The target is an M15 family metallopeptidase from Treponema.

Target sequence: MNNVLEEEKKFSKDDVSLYYLIDKKHNIGEKYVPTGLVKLVKNDLYRISRNDLSLRPDVEKALQTMAEAYKKETGDTLLVISTYRSYQYQKNLFQKWVAIDGLAEAERESAREGTSQHQLGSAIDFCELTNNFVNKPMGKWLNTHSEEYGWSLSFPKAYEDITGYRWECWHFRYIGIPACQLQKKYFLDVQQYMLEFIDFWKQDLKNNE

Starting binder sequence: MIERLQKFREIFKKLLLNRNGNGDENEELKEELKELLDDLDDDDDNSSEKKFIKFLVKFFLRKLEEIMKKKKE

Co-folded model of the target and the binder:
Amino acid sequence: MNNVLEEEKKFSKDDVSLYYLIDKKHNIGEKYVPTGLVKLVKNDLYRISRNDLSLRPDVEKALQTMAEAYKKETGDTLLVISTYRSYQYQKNLFQKWVAIDGLAEAERESAREGTSQHQLGSAIDFCELTNNFVNKPMGKWLNTHSEEYGWSLSFPKAYEDITGYRWECWHFRYIGIPACQLQKKYFLDVQQYMLEFIDFWKQDLKNNE
Amino acid sequence: MIERLQKFREIFKKLLLNRNGNGDENEELKEELKELLDDLDDDDDNSSEKKFIKFLVKFFLRKLEEIMKKKKE
Repeated sequence: MNNVLEEEKKFSKDDVSLYYLIDKKHNIGEKYVPTGLVKLVKNDLYRISRNDLSLRPDVEKALQTMAEAYKKETGDTLLVISTYRSYQYQKNLFQKWVAIDGLAEAERESAREGTSQHQLGSAIDFCELTNNFVNKPMGKWLNTHSEEYGWSLSFPKAYEDITGYRWECWHFRYIGIPACQLQKKYFLDVQQYMLEFIDFWKQDLKNNE
Repeated sequence: MIERLQKFREIFKKLLLNRNGNGDENEELKEELKELLDDLDDDDDNSSEKKFIKFLVKFFLRKLEEIMKKKKE
């Protein structure tokens, strides 16, 4: 637990917590934008699908580390599809999915504005945006090894009742290696449980001061 | 403490896997968690590991009670 809190201090001194609890019941404000967002540019470690992608600075460094390991182990490069999304971008995206699939289905597959991990600047959608991705070499590697580099699968299979979203084998959030170890050891690799536990821990510490 | 850690992980695993289970299973898990919390409170060990495990047990008790309350309503 102490290593998890120390890692948080490194990444969260001037911004929201690395473990910020954002989900269908917990939002972040319309004006929130991560501090110091870094624009992703063409490079030799990973590929990007668009020129308007950005991440928190330390999250982009963590992506470089994981991408380097993937390239060294496989000879291929990770493909980044989606990263930071503004409040307004997410609002428009959610309404687009409502128009395509109806409200009930859109609620299962896309966050409402202010409830998306993408607004934190610490989440990435990798290619490919279907669950068949888990059967492809890149998807298998990410779903097997990402936690070794501090990246956690946010919406695992069979946990929609907990996370609020269907399985997304392409959506990973940077939470750091200590939190990934905590998640694996005590929470069945379910990120939502681990995030809720940290929130519970912090609230209990405040009440016992 | 190794034996207690293994017991905790088995109880946590049951709770997380059976989150949609019936009330009889949830009542057994609740009593097991309460017994573990009582055993931890009686132990003179003040290590940071014991404090962490106590928080885990309290967290899972809270989650289990929320699940059981939701089913009544």

None of these binders has been made or tested, and every structure and binding effect is a prediction.

Problem: The binder's Arg19 forms a salt bridge with the target's Asp161, hydrogen-bonds to the Ala158 backbone and lies against Tyr159 and Ile162. The binder's Phe60 touches the target's Phe187. With asparagine in place of Arg19 and leucine in place of Phe60, would predicted binding get stronger?

Solution: No, it stays about the same, so the starting design remains the current lead. Asn19 only grazes Asp161, and Leu60 makes no lasting contact. The binder's Phe12 gains the target's Phe187, Leu188 and Tyr193, which may offset the losses.

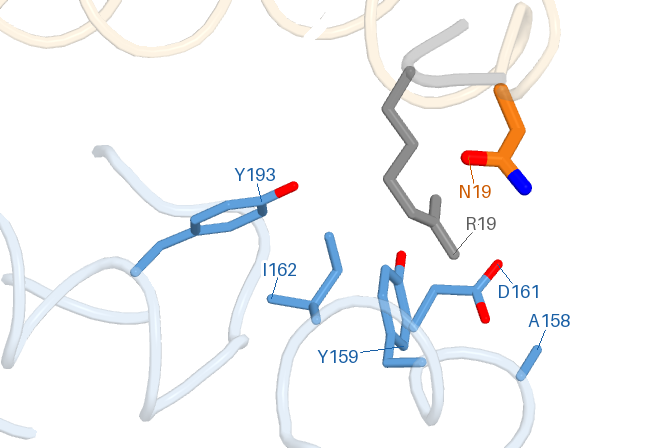
Asparagine in place of Arg19 near the target's Tyr159 and Asp161, with the old side chain gray, the new one orange and target residues blue. The close-ups each come from a single predicted structure, whose polar contacts are dashed; the text goes by what most predictions agree on, which may be fewer bonds.

Problem: In the binder's third helix, Phe55 rests on the target's Phe197, Trp201 and Asp204. Is the predicted effect on affinity of valine in place of Phe55 positive, negative or null?

Solution: Positive, and this variant becomes the current lead. Val55 keeps those partners and adds Phe200, while the binder's Lys58 gains a salt bridge to Asp204. A smaller side chain probably lets the helix settle better against the aromatic rings.

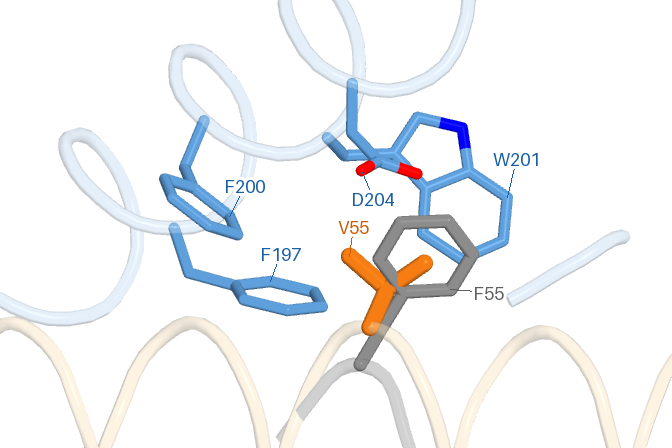
Valine in place of Phe55, with the target's Phe197, Phe200, Trp201 and Asp204.

Problem: In the binder's first helix, Leu16 contacts the target's Phe187, Leu188 and Tyr193, and Leu17 touches Leu188. Do methionine in place of Leu16 and serine in place of Leu17 weaken or strengthen the modelled grip?

Solution: Neither, and the current lead stays. Met16 holds Leu188 and Tyr193 but not Phe187, and Ser17 has no steady partner. The lost hydrophobic contacts seem to matter little.

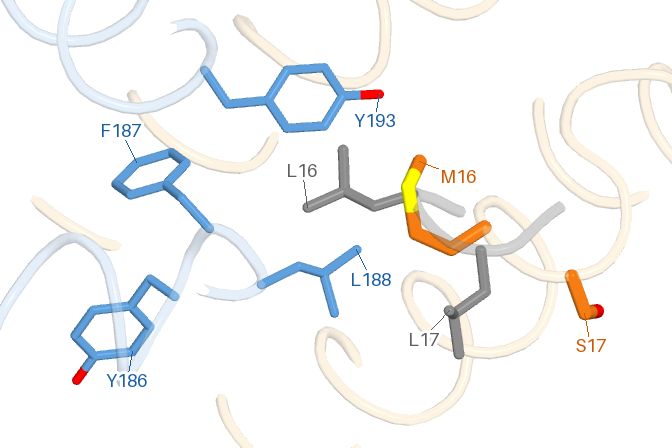
Methionine in place of Leu16 and serine in place of Leu17, near the target's Phe187, Leu188 and Tyr193.

Problem: The binder's Arg9 touches the target's Lys185 and Tyr186, hydrogen-bonding to the lysine's backbone despite their like charges. The binder's Phe12 just brushes Tyr186. Do histidine in place of Arg9 and tyrosine in place of Phe12 hold the target more firmly in the model?

Solution: No, about as firmly, so neither is kept. His9 loses the hydrogen bond and hardly reaches Tyr186, while Tyr12 bonds to the backbone of Tyr186 and Leu188. The gains and losses may cancel.

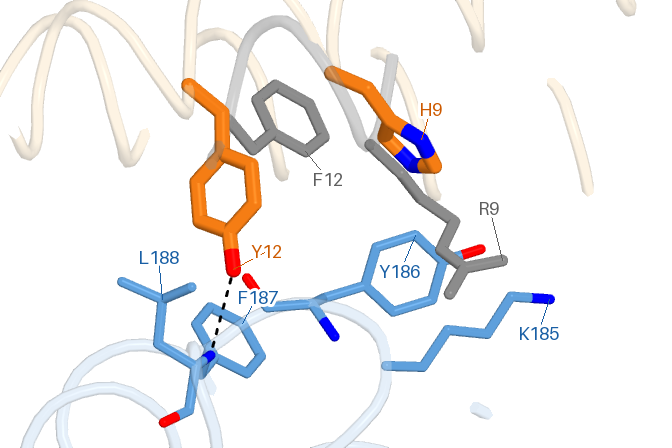
Histidine in place of Arg9 and tyrosine in place of Phe12, with the target's Lys185 through Leu188.

Problem: Asn20, in a binder loop, grazes the target's Asp161. True or false: a variant with leucine in place of Asn20 is predicted to outperform the current lead?

Solution: False, the two tie and the current lead stands. Leu20 finds no steady partner, and there was little contact to lose.

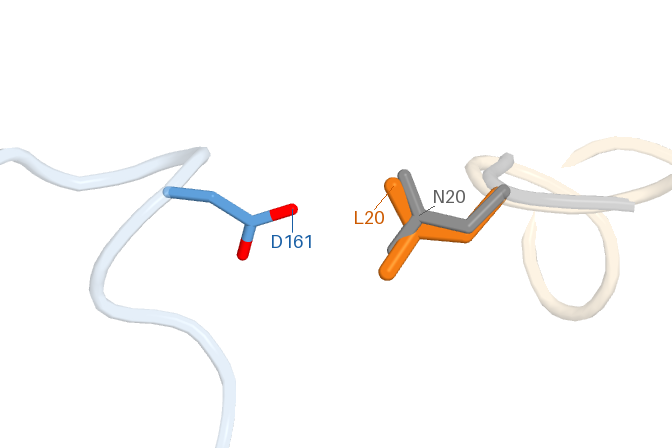
Leucine in place of Asn20, with the target's Asp161.

Problem: The binder's Lys14 has no regular target contact, while its Leu16 sits against the target's Phe187, Leu188 and Tyr193. Suppose we put arginine in place of Lys14 and asparagine in place of Leu16. Would the computed binding be poorer?

Solution: No, better, and both mutations enter the current lead. Asn16 hydrogen-bonds to Tyr159 and Tyr193 while still touching Leu188, and the binder's Asn20 now bonds to the target's Asp161. Arg14 stays off the interface. An amide that suits the tyrosines' hydroxyl groups is a plausible explanation, though neither mutation is tried alone.

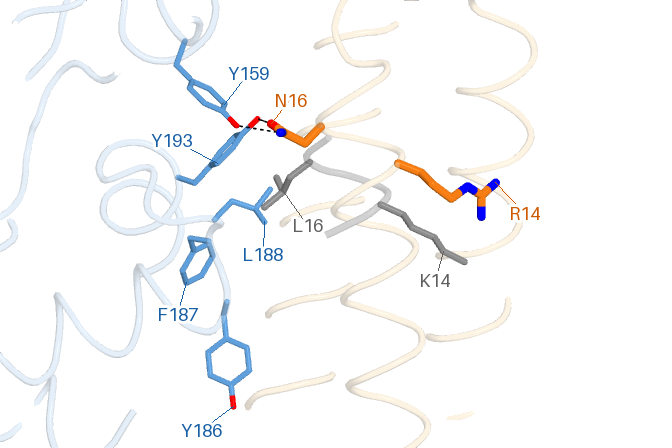
Asparagine in place of Leu16 and arginine in place of Lys14, with the target's Tyr159, Leu188 and Tyr193.

Problem: The binder's Asn20 bonds to the target's Asp161, its Phe60 touches the target's Phe187, and its second-helix Glu28 has no steady target partner. With phenylalanine in place of Asn20, glycine in place of Glu28 and tyrosine in place of Phe60, would predicted binding get stronger?

Solution: No, it weakens, and the variant is dropped. Tyr60 keeps Phe187, but Phe20 and Gly28 make no lasting contact, and the binder's Arg19 leaves the target's Ile162. Loosening around Asp161 may contribute, but the three mutations cannot be separated.

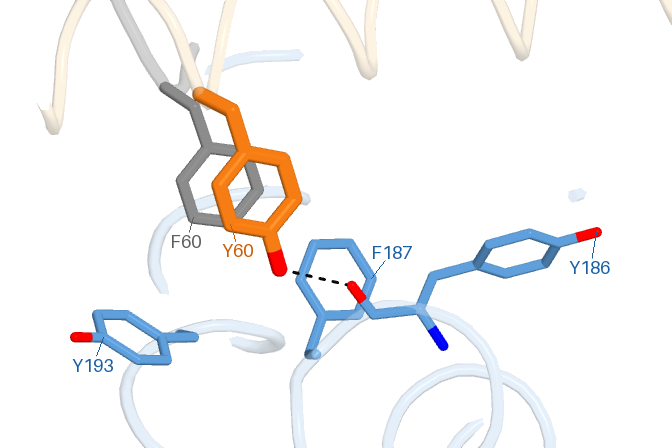
Tyrosine in place of Phe60, with the target's Tyr186, Phe187 and Tyr193.

Problem: The binder's Phe12 now lies against the target's Tyr186, Phe187, Leu188 and Tyr193, and its Phe59 against Phe187, Glu196, Phe197 and Phe200. Is the computed effect of glycine in place of Phe12 and leucine in place of Phe59 positive, negative or null?

Solution: Strongly negative, so both phenylalanines stay. Gly12 scarcely reaches Leu188, Leu59 retains only Phe197 and Phe200, and the binder's Phe60 loses Phe187. Removing both rings probably hollows out the hydrophobic core of the interface, and glycine may also destabilize the helix.

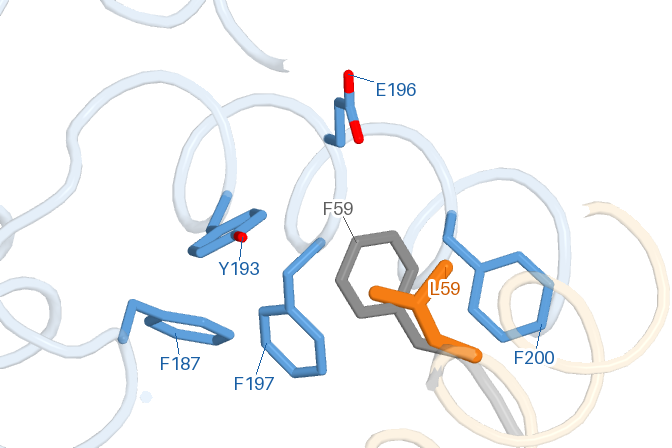
Leucine in place of Phe59, with the target's Phe187, Glu196, Phe197 and Phe200.

Problem: The binder's Asn16 bonds to the target's Tyr159 and Tyr193, and its Leu56 nestles against the target's Phe187 and Phe197. Do aspartate in place of Asn16 and aspartate in place of Leu56 weaken or strengthen the predicted grip?

Solution: They weaken it greatly, and both are discarded. Each aspartate keeps its predecessor's partners, though the binder's Asn20 loses its bond to the target's Asp161. The likely cost is burying charge away from water, especially against the phenylalanines at binder position 56.

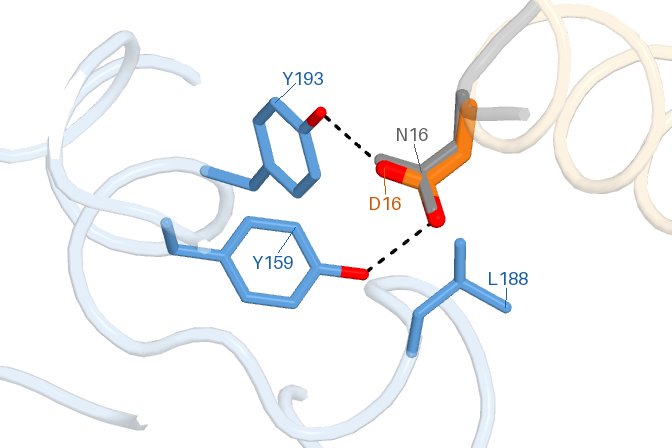
Aspartate in place of Asn16, with the target's Tyr159, Leu188 and Tyr193.

Problem: The binder's Lys51 only skims the target's Trp201. Does alanine in place of Lys51 leave the target bound more firmly in the model?

Solution: No, just as firmly, and the current lead is unchanged. Ala51 skims Trp201 too, suggesting a peripheral position.

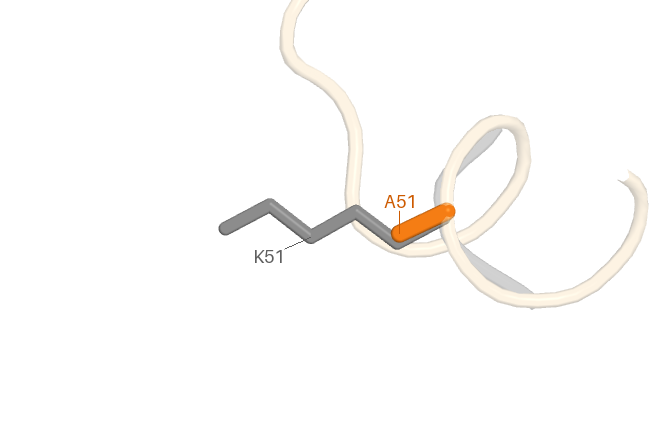
Alanine in place of Lys51, with no target residue close enough to draw.

Problem: The binder's Arg9 touches the target's Lys185 and bonds to its backbone, and the binder's Val55 meets the target's Phe197, Phe200 and Trp201. True or false: glutamine in place of Arg9 with isoleucine in place of Val55 is expected to outperform the current lead?

Solution: False, they tie, and the variant is set aside. Gln9 preserves the backbone bond and Ile55 meets the same rings, so both appear to be adequate stand-ins.

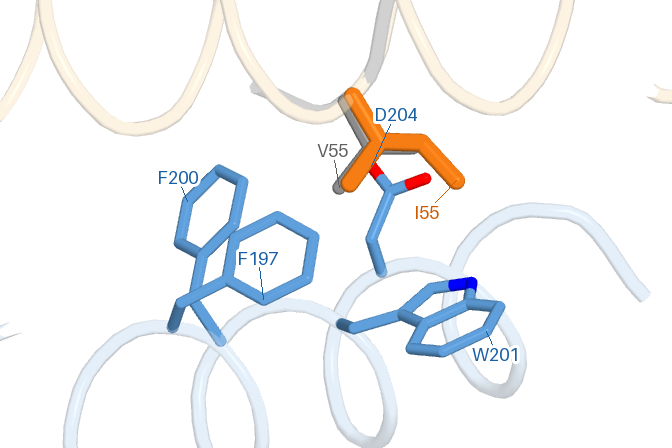
Isoleucine in place of Val55, with the target's Phe197, Phe200 and Trp201.

Problem: The binder's Leu56 contacts the target's Phe187 and Phe197, while its Lys58 lies on the target's Phe200 and pairs with Asp204. Suppose we put serine in place of Leu56 and glutamate in place of Lys58. Would predicted binding be poorer?

Solution: Yes, and the current lead stays. Ser56 barely reaches Phe197, and Glu58 keeps Phe200 but sets a negative charge beside Asp204. Lost hydrophobic packing and charge repulsion could each be responsible.

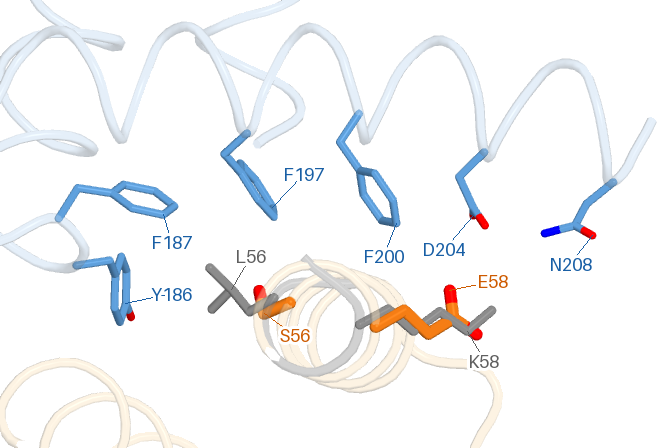
Serine in place of Leu56 and glutamate in place of Lys58, with the target's Phe187, Phe197, Phe200 and Asp204.

Problem: The binder's Arg9 and Asn20 bond to the target's Lys185 backbone and Asp161, respectively, while its Glu28 stays off the interface. With glutamine in place of Arg9, leucine in place of Asn20 and glycine in place of Glu28, would modelled binding get stronger?

Solution: Yes, and all three join the current lead. Gln9 keeps the backbone bond without a positive charge near Lys185, Leu20 rests against Asp161, and Gly28 has no target partner. Each mutation has already appeared in a variant that tied or lost, so the combination or background seems to matter. The contacts do not clearly explain the gain.

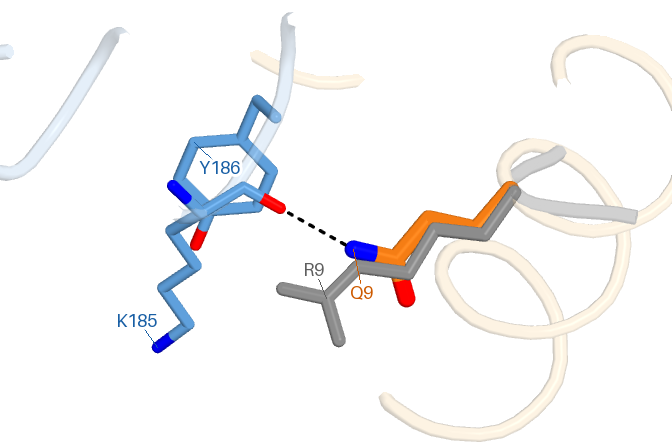
Glutamine in place of Arg9, with the target's Lys185 and Tyr186.

Problem: The binder's Phe59 covers the target's Glu196, Phe197 and Phe200, and its Arg62 also touches Phe200. Is the predicted effect of glycine in place of Phe59 and lysine in place of Arg62 positive, negative or null?

Solution: Negative, so neither is kept. Lys62 still touches Phe200, but Gly59 hardly does. The missing ring is the likelier cause, in keeping with the earlier loss involving Leu59.

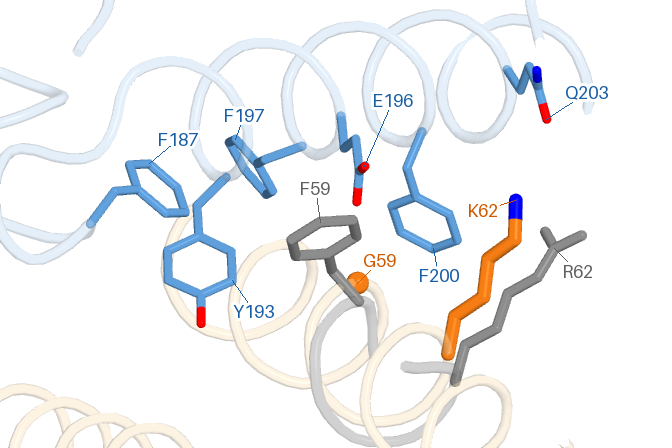
Glycine in place of Phe59 and lysine in place of Arg62, with the target's Glu196, Phe197 and Phe200.

Problem: The binder's Val55 touches the target's Phe197, Phe200 and Trp201, and its Phe60 touches the target's Phe187 and Tyr193. Do alanine in place of Val55 and leucine in place of Phe60 weaken or strengthen the computed grip?

Solution: They strengthen it, and this variant becomes the current lead. Ala55 keeps Phe197 and Trp201, while Leu60 has no steady partner. The binder's Phe59 picks up Phe187 and Tyr193, and its Leu56 gains Tyr186. Trimming these side chains may let their neighbours seat better, though neither mutation can take sole credit.

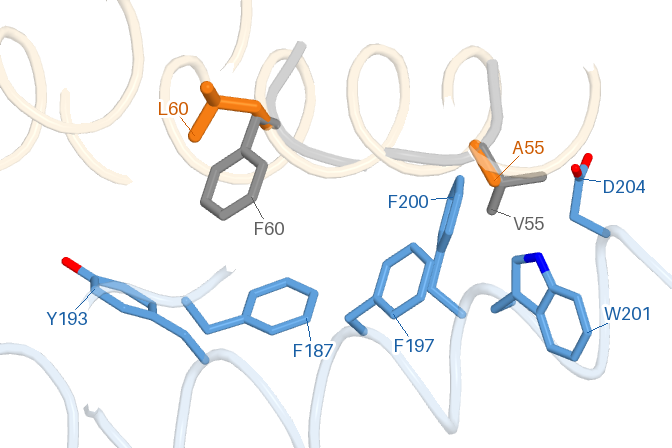
Alanine in place of Val55 and leucine in place of Phe60, with the target's Phe187, Tyr193, Phe197 and Trp201.

That variant is the best overall, predicted to bind far better than the starting design, with a confidently modelled interface.

Final binder sequence: MIERLQKFQEIFKRLNLNRLGNGDENEGLKEELKELLDDLDDDDDNSSEKKFIKALVKFLLRKLEEIMKKKKE

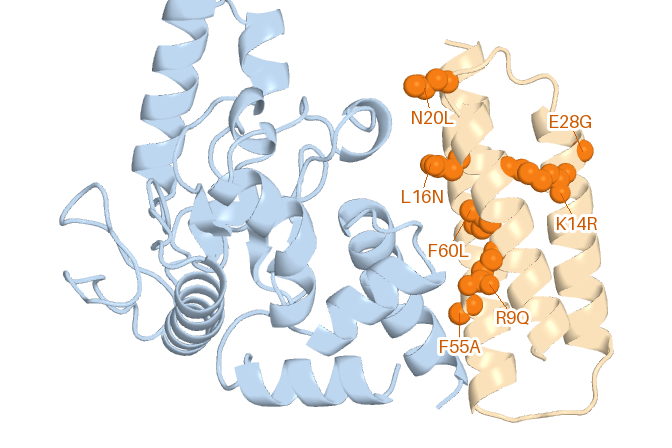
The final complex, with the target pale blue, the binder pale orange and side chains that differ from the start as orange spheres.

The predictions favor a hydrophobic face against the target's Tyr186, Phe187, Tyr193, Phe197, Phe200 and Trp201. On the binder, that means aromatic rings at 12 and 59, leucine at 56 and a small nonpolar residue at 55. Phe52 also sits on this surface, though it is never varied, and position 60 needs no ring.

Around that core, the favored binder has Asn16 bonding to the target's Tyr159 and Tyr193, Gln9 bonding to the target's Lys185 backbone, and Lys58 and Lys63 pairing with the target's Asp204 and Glu196. Its Arg19 pairs with the target's Asp161 but appears replaceable. Judging from variants with paired mutations, the changes to avoid are stripping the rings from binder positions 12 and 59, making 56 polar or charged, and placing an acid at 58.